# Fitting a minibinder to a phage transglycosylase

How can a small helical protein match a surface that mixes oily and charged side chains? The target is a transglycosylase SLT domain-containing protein from an unclassified Caudoviricetes phage, possibly just one domain of it. At this site, leucines, valines and a tyrosine, which favor burial, lie among acidic and basic residues that need water or a polar partner.

Target sequence: MFILLESSMPGNHKISSHIPKGLTEWEIFTLALIDVESEYQDSIVNKKTGARGVLQIMPIYVKECNRLQNQKVYSFEDAYNPVKSVEMLNIINPEKDIELTIKRHNPRAGKWYRKRILDKMDKIKKLEEKRRIL

Starting binder: MITKESYIKLIERLIKSLPPDDRDELERVLEKIRRFFRDDDDDDDDDDDEDKRREKIRIAKQLIKVLEQIAKNEKFRLFVAFILFQLIEVFLP

Predicted complex (target, then binder):
Amino acid sequence: MFILLESSMPGNHKISSHIPKGLTEWEIFTLALIDVESEYQDSIVNKKTGARGVLQIMPIYVKECNRLQNQKVYSFEDAYNPVKSVEMLNIINPEKDIELTIKRHNPRAGKWYRKRILDKMDKIKKLEEKRRIL
Amino acid sequence: MITKESYIKLIERLIKSLPPDDRDELERVLEKIRRFFRDDDDDDDDDDDEDKRREKIRIAKQLIKVLEQIAKNEKFRLFVAFILFQLIEVFLP
């Protein structure tokens, strides 16, 4: 609703230059996914698979990122870096389609994986509302 | 619920991710947070200390300001968002 100058009936006449403070749904999803995968622990390793870091990245994920970038931008050590892990997530998922990304990120997971992510998204949305009241 | 120690670690991880030239402001705020958390753990402190409450809010606002500057770089936006969302639970329980 809030545009700095506009023609809304409820007394808000602002248009366009307002920068929203909230997170996008994709950003909320990204945080939820990190929470489910690692609880934000950047040094965690899955001993069965060797998956690393906040997003539990596999070596093949890094190779696919580099293929899409047409150069070696990332190494498997970068999986421990939260900023670079999110960069890789965005490269693999340029559509920013939450359902497609859930299936892509853990294709073998059962129904509870998706449920956990969606529940965490709801929790983050509630924290966002609490922050705005501050 | 995040602990005070884990919250400090989260901020420390963000600092390590920043270019060295960009770390100073957040490091200074983090030291204020560490000092505040040491004082807040004093068993002699009561919730009726208005000066302590004002200092808590002052530190929280300073942290928000520094974090919002860092989040201008899209790379850090999500990590900053997580730290900000935990702020309420850590500073205003």

The 93-residue binder docks mainly through helix 4, while its R13, on helix 1, forms a salt bridge with target D42. All structures and effects described here are computed, and none has been confirmed by experiment.

## A81Y

The first mutant carries A81Y, and predicted binding is much stronger. In helix 4, alanine reaches only target L23, whereas tyrosine also lies against target R131, plausibly because a broad ring suits both leucine and arginine. The binder shifts, forming salt bridges from E68 to target R131 and from E89 to target K123. Its I88 gains target L127, while its F85 leaves R131. This mutant becomes the current lead.

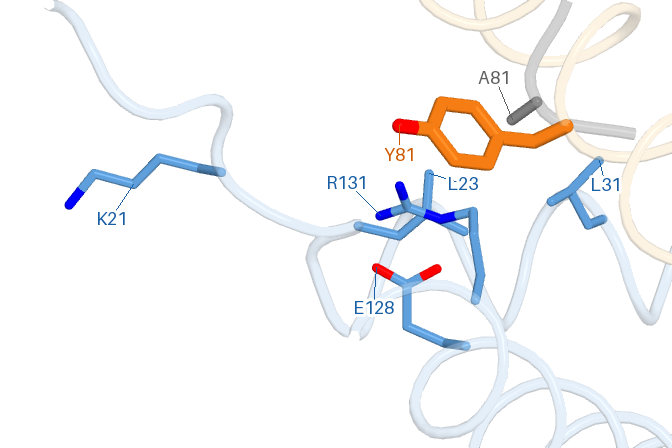
A81Y near target L23, L31, E128 and R131, with the old side chain gray, the new one orange and target residues blue. The close-ups each come from a single predicted structure, whose polar contacts are dashed; some don't hold up in repeat predictions, and the text doesn't count them.

## R77K, L78I and F79L

Together, R77K, L78I and F79L leave the prediction essentially unchanged. These helix 4 substitutions are conservative. Lysine retains arginine's salt bridge to target E27 and hydrogen bond to the target G22 backbone, and isoleucine meets the same target residues as leucine: E27, T30, L31 and V86. Position 79 trades target Y40 for target P82. The current lead stays.

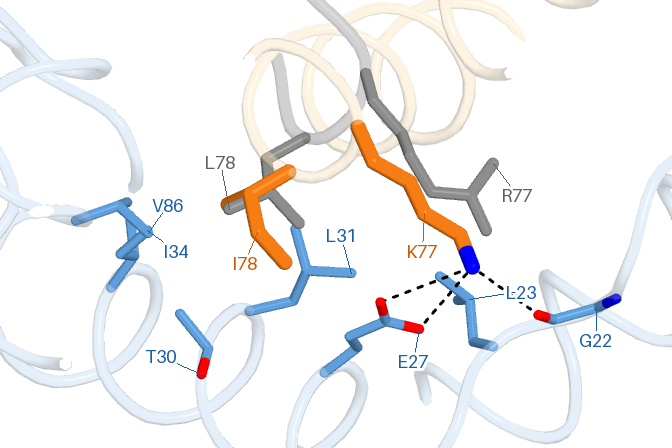
L78I and R77K beside target G22, E27, T30, L31 and V86.

## M1S

With M1S, the predicted effect is negative. The binder's terminal methionine has no consistent partner, and serine only grazes target E39. Binder F79 gains nonpolar contacts, so the interface offers no clear explanation. Methionine stays.

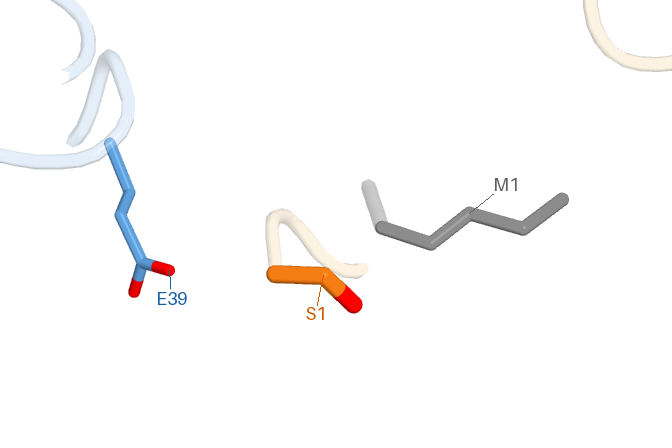
M1S near target E39, with the old binder overlaid on the new pose.

## L92Y

L92Y is strongly disfavored by the calculation. In the binder's tail, leucine brushes target K130 and L134, while tyrosine rests against L134 and adds a backbone hydrogen bond with K130. These apparent gains do not account for the result, and the mutant is dropped.

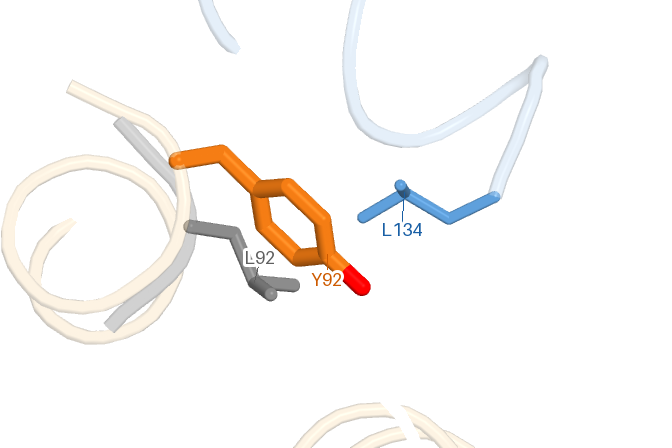
L92Y beside target L134.

## R77N, Y81I and I88L

The mutant combining R77N, Y81I and I88L comes out far behind in the prediction. It cannot be placed reliably, so its contacts are unknown. Asparagine lacks the charge that pairs with target E27, isoleucine replaces the ring spanning target L23 and R131, and leucine reshapes the side chain facing target L127, K130 and R131. Any of these could contribute, and none is kept.

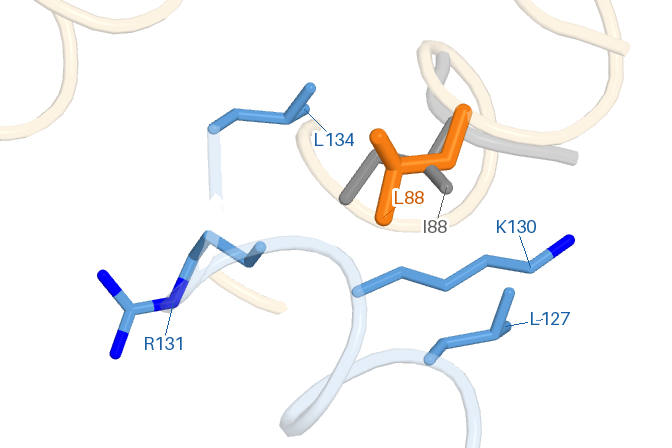
I88L near target L127, K130, R131 and L134, with the mutant overlaid on the earlier design's pose.

## K72P

Predicted binding is much weaker with K72P. Neither residue holds a lasting contact with the target. Proline lacks the backbone NH used in helical hydrogen bonding, so it may distort helix 3 and the positioning of helix 4. Lysine stays.

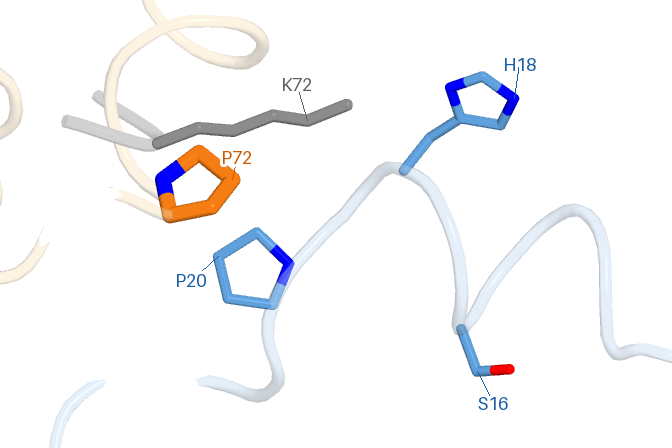
K72P with target S16, H18 and P20.

## L10V, R13K and F79L

Combining L10V, R13K and F79L has a large negative predicted effect. In helix 1, V10 newly skims target Y40, while K13 still touches target D42 but loses arginine's salt bridge and its hydrogen bond to the Y40 backbone. Binder L79 also gives up Y40. Since an earlier mutant tolerates F79L, suspicion falls on helix 1, though no substitution is isolated. The current lead stands.

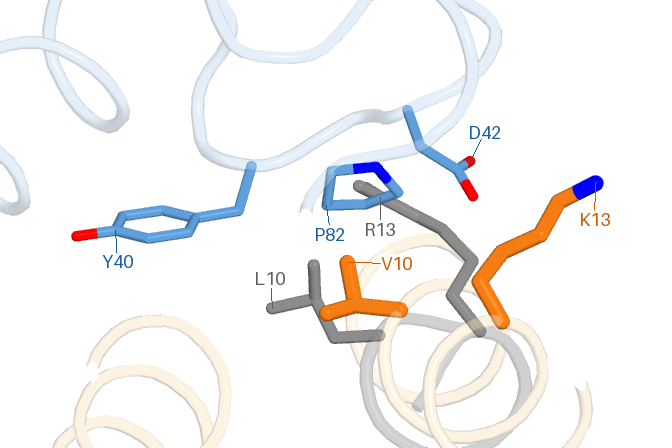
R13K and L10V near target Y40, D42 and P82, with the old binder overlaid on the new pose.

## I64E

The calculation heavily disfavors I64E. This helix 3 position exchanges a faint contact with target L134 for a salt bridge to target R131, while binder I88 loses target L127. Binder E68 already pairs with R131, so another acid may add too little to repay the loss of a nonpolar side chain. The mutant is set aside.

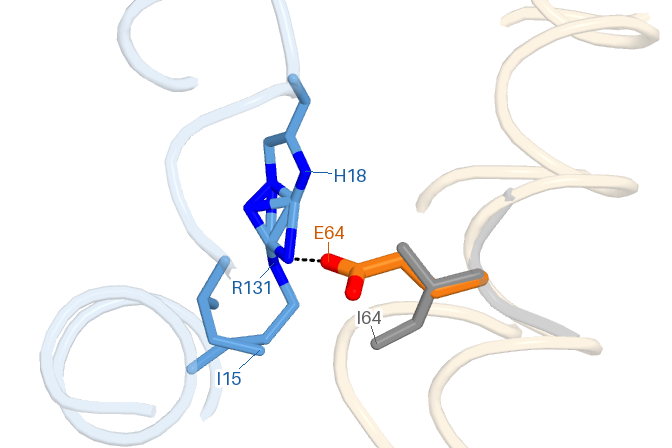
I64E near target I15, H18 and R131, with the old binder overlaid on the new pose.

## F79P

F79P falls far behind in the prediction. Phenylalanine lies against target Y40 and makes a backbone hydrogen bond with it, whereas proline touches only target V83. Leucine can give up Y40 in a mutant with no net penalty, so distortion of helix 4 is the likelier cause. Phenylalanine stays.

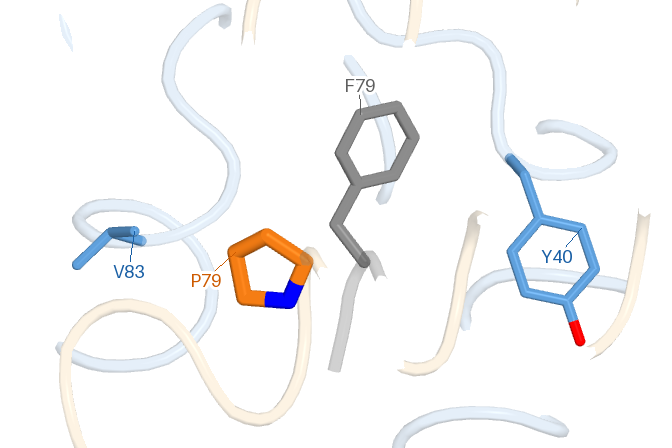
F79P with target Y40 and V83.

## K75A

For K75A, predicted binding is weaker. Both side chains make only glancing contact with target V83, but the binder settles differently. The helix 4 lysine may influence docking indirectly, although the contacts do not show how. It is retained.

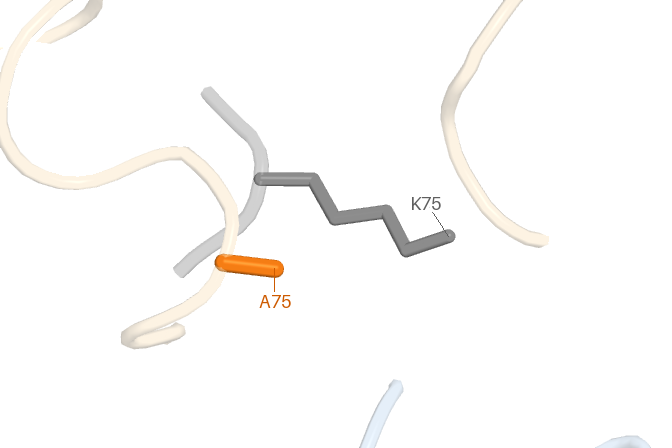
K75A, with no target residue close enough to be drawn.

## L84W

The predicted effect of L84W is strongly negative. Tryptophan keeps leucine's contact with target R131 and adds target P20. However, the salt bridge from binder E68 to R131 disappears, binder L78 leaves target V86, and binder I88 leaves target L127. The bulky ring on helix 4 seems to unsettle the surrounding fit, and is not kept.

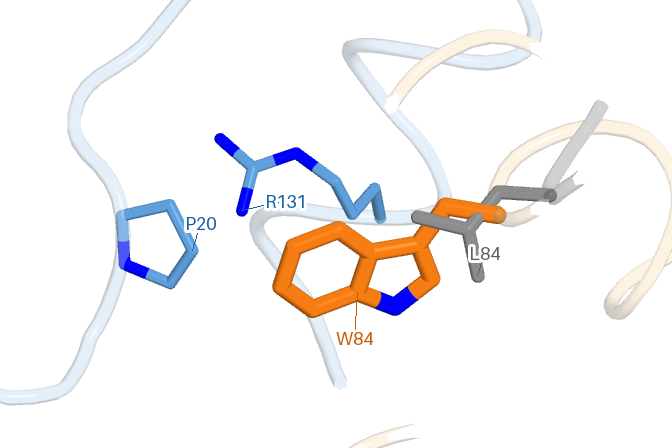
L84W with target P20 and R131.

## L78I, F82M and F85T

The mutant carrying L78I, F82M and F85T comes out ahead in the prediction. Along helix 4, I78 preserves leucine's contacts. Position 82 exchanges target D35 and E39 for target I34 and P82 while keeping Y40, arguably better surroundings for a nonpolar chain. T85 retains only target E128, surrendering phenylalanine's contacts with target L23, L31, I124 and L127.

Binder I64, F76 and F79 gain contacts, so the smaller side chains may let the binder seat better. No single substitution can take the credit, and all three enter the current lead.

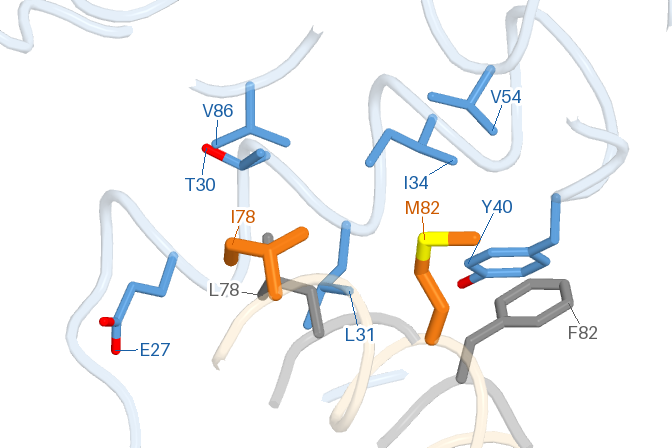
L78I and F82M among target T30, L31, I34, Y40 and V86.

## Y81E

Y81E is about neutral in the calculation. Glutamate keeps tyrosine's contacts with target L23 and L31, drops target E128, and forms a salt bridge with target R131 as binder E68 loses its own. This exchange may explain the balance, and the ring appears dispensable in this background. Tyrosine stays.

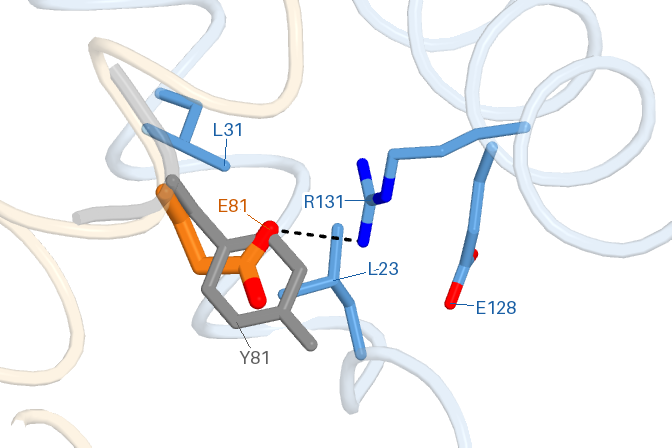
Y81E among target L23, L31, E128 and R131.

## R77Y, Y81M and L87A

With R77Y, Y81M and L87A, predicted binding is far weaker. Y77 touches target L23 and E27 but loses the E27 salt bridge and the hydrogen bond to target G22. M81 keeps only target L23, A87 loses a light contact with target L134, and binder I78 leaves target T30 and L31. This end of helix 4 apparently loosens, though the blame cannot be apportioned. The current lead remains.

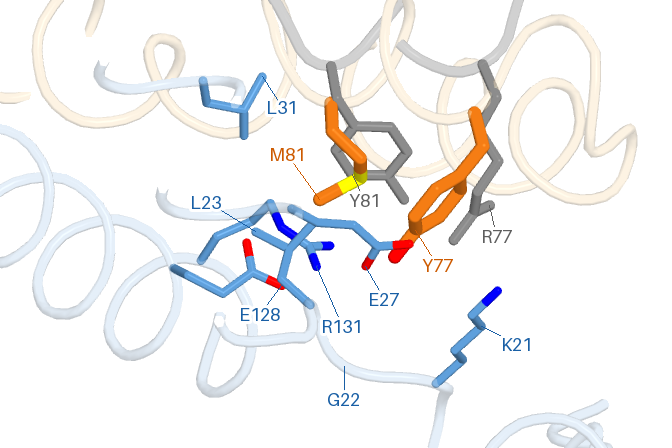
Y81M and R77Y near target G22, L23, E27, L31 and E128.

## L92Y

Applied to the current lead, L92Y makes little predicted difference. Tyrosine rests more fully against target L134 than leucine does. Its earlier penalty is absent, suggesting that the effect depends on the rest of the binder. Leucine is retained.

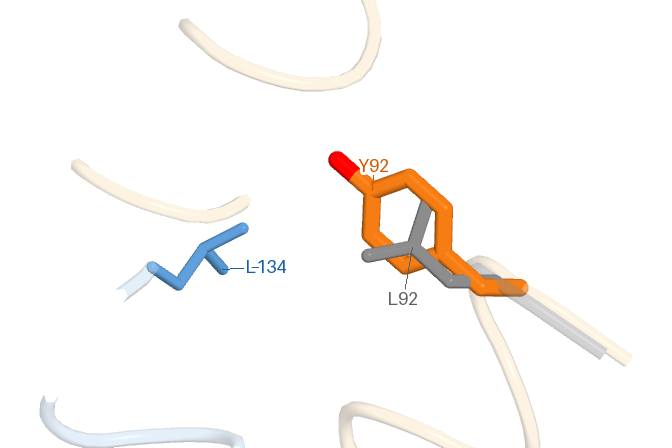
L92Y next to target L134.

## M1S

In this background, M1S comes out roughly level in the prediction. Neither terminal residue engages the target consistently, and the contacts do not explain why the earlier result differs. Methionine stays.

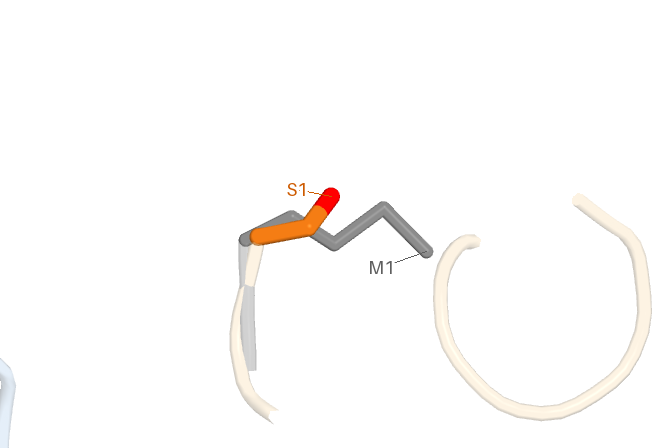
M1S, with no target residue near enough to show.

## The resulting design

The best design carries L78I, A81Y, F82M and F85T. Its predicted binding is much stronger than the starting binder's, and its interface is modelled with confidence.

Final binder: MITKESYIKLIERLIKSLPPDDRDELERVLEKIRRFFRDDDDDDDDDDDEDKRREKIRIAKQLIKVLEQIAKNEKFRIFVYMILTQLIEVFLP

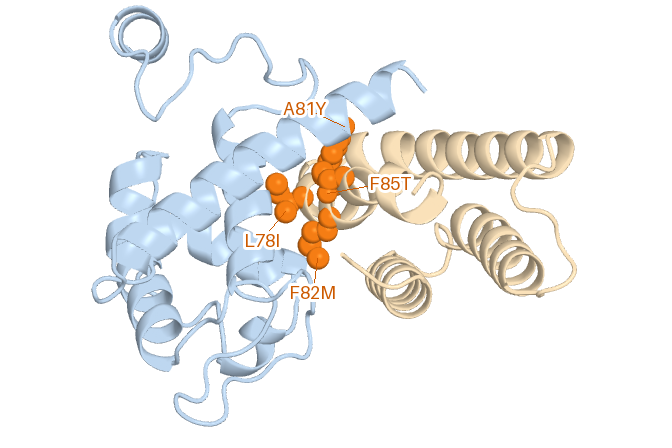
The final complex, with the target pale blue, the binder pale orange and side chains that differ from the start as orange spheres.

## What this target asks of a binder

The predictions favor an intact helix 4 with a nonpolar center. Binder position 78 takes leucine or isoleucine against target T30, L31 and V86, and methionine at 82 meets target I34, Y40 and P82. Position 81 appears to need enough length to cover target L23 and reach its neighbors, which tyrosine supplies and glutamate can match in the final background. Threonine suffices at 85 alongside I78 and M82, while I88 lies against target K130 and R131.

Around this center, the favored designs pair opposite charges: binder R13 with target D42, arginine or lysine at binder 77 with target E27, binder E68 with target R131, and binder E89 with target K123. The evidence for R13 and position 77 comes from combined substitutions, and the E68 and E89 pairs are never tested directly.

The calculations argue against proline at binder 72 or 79, tryptophan at 84, glutamate at 64 and alanine at 75. An added contact or salt bridge is no guarantee of stronger predicted binding, particularly when existing contacts are displaced.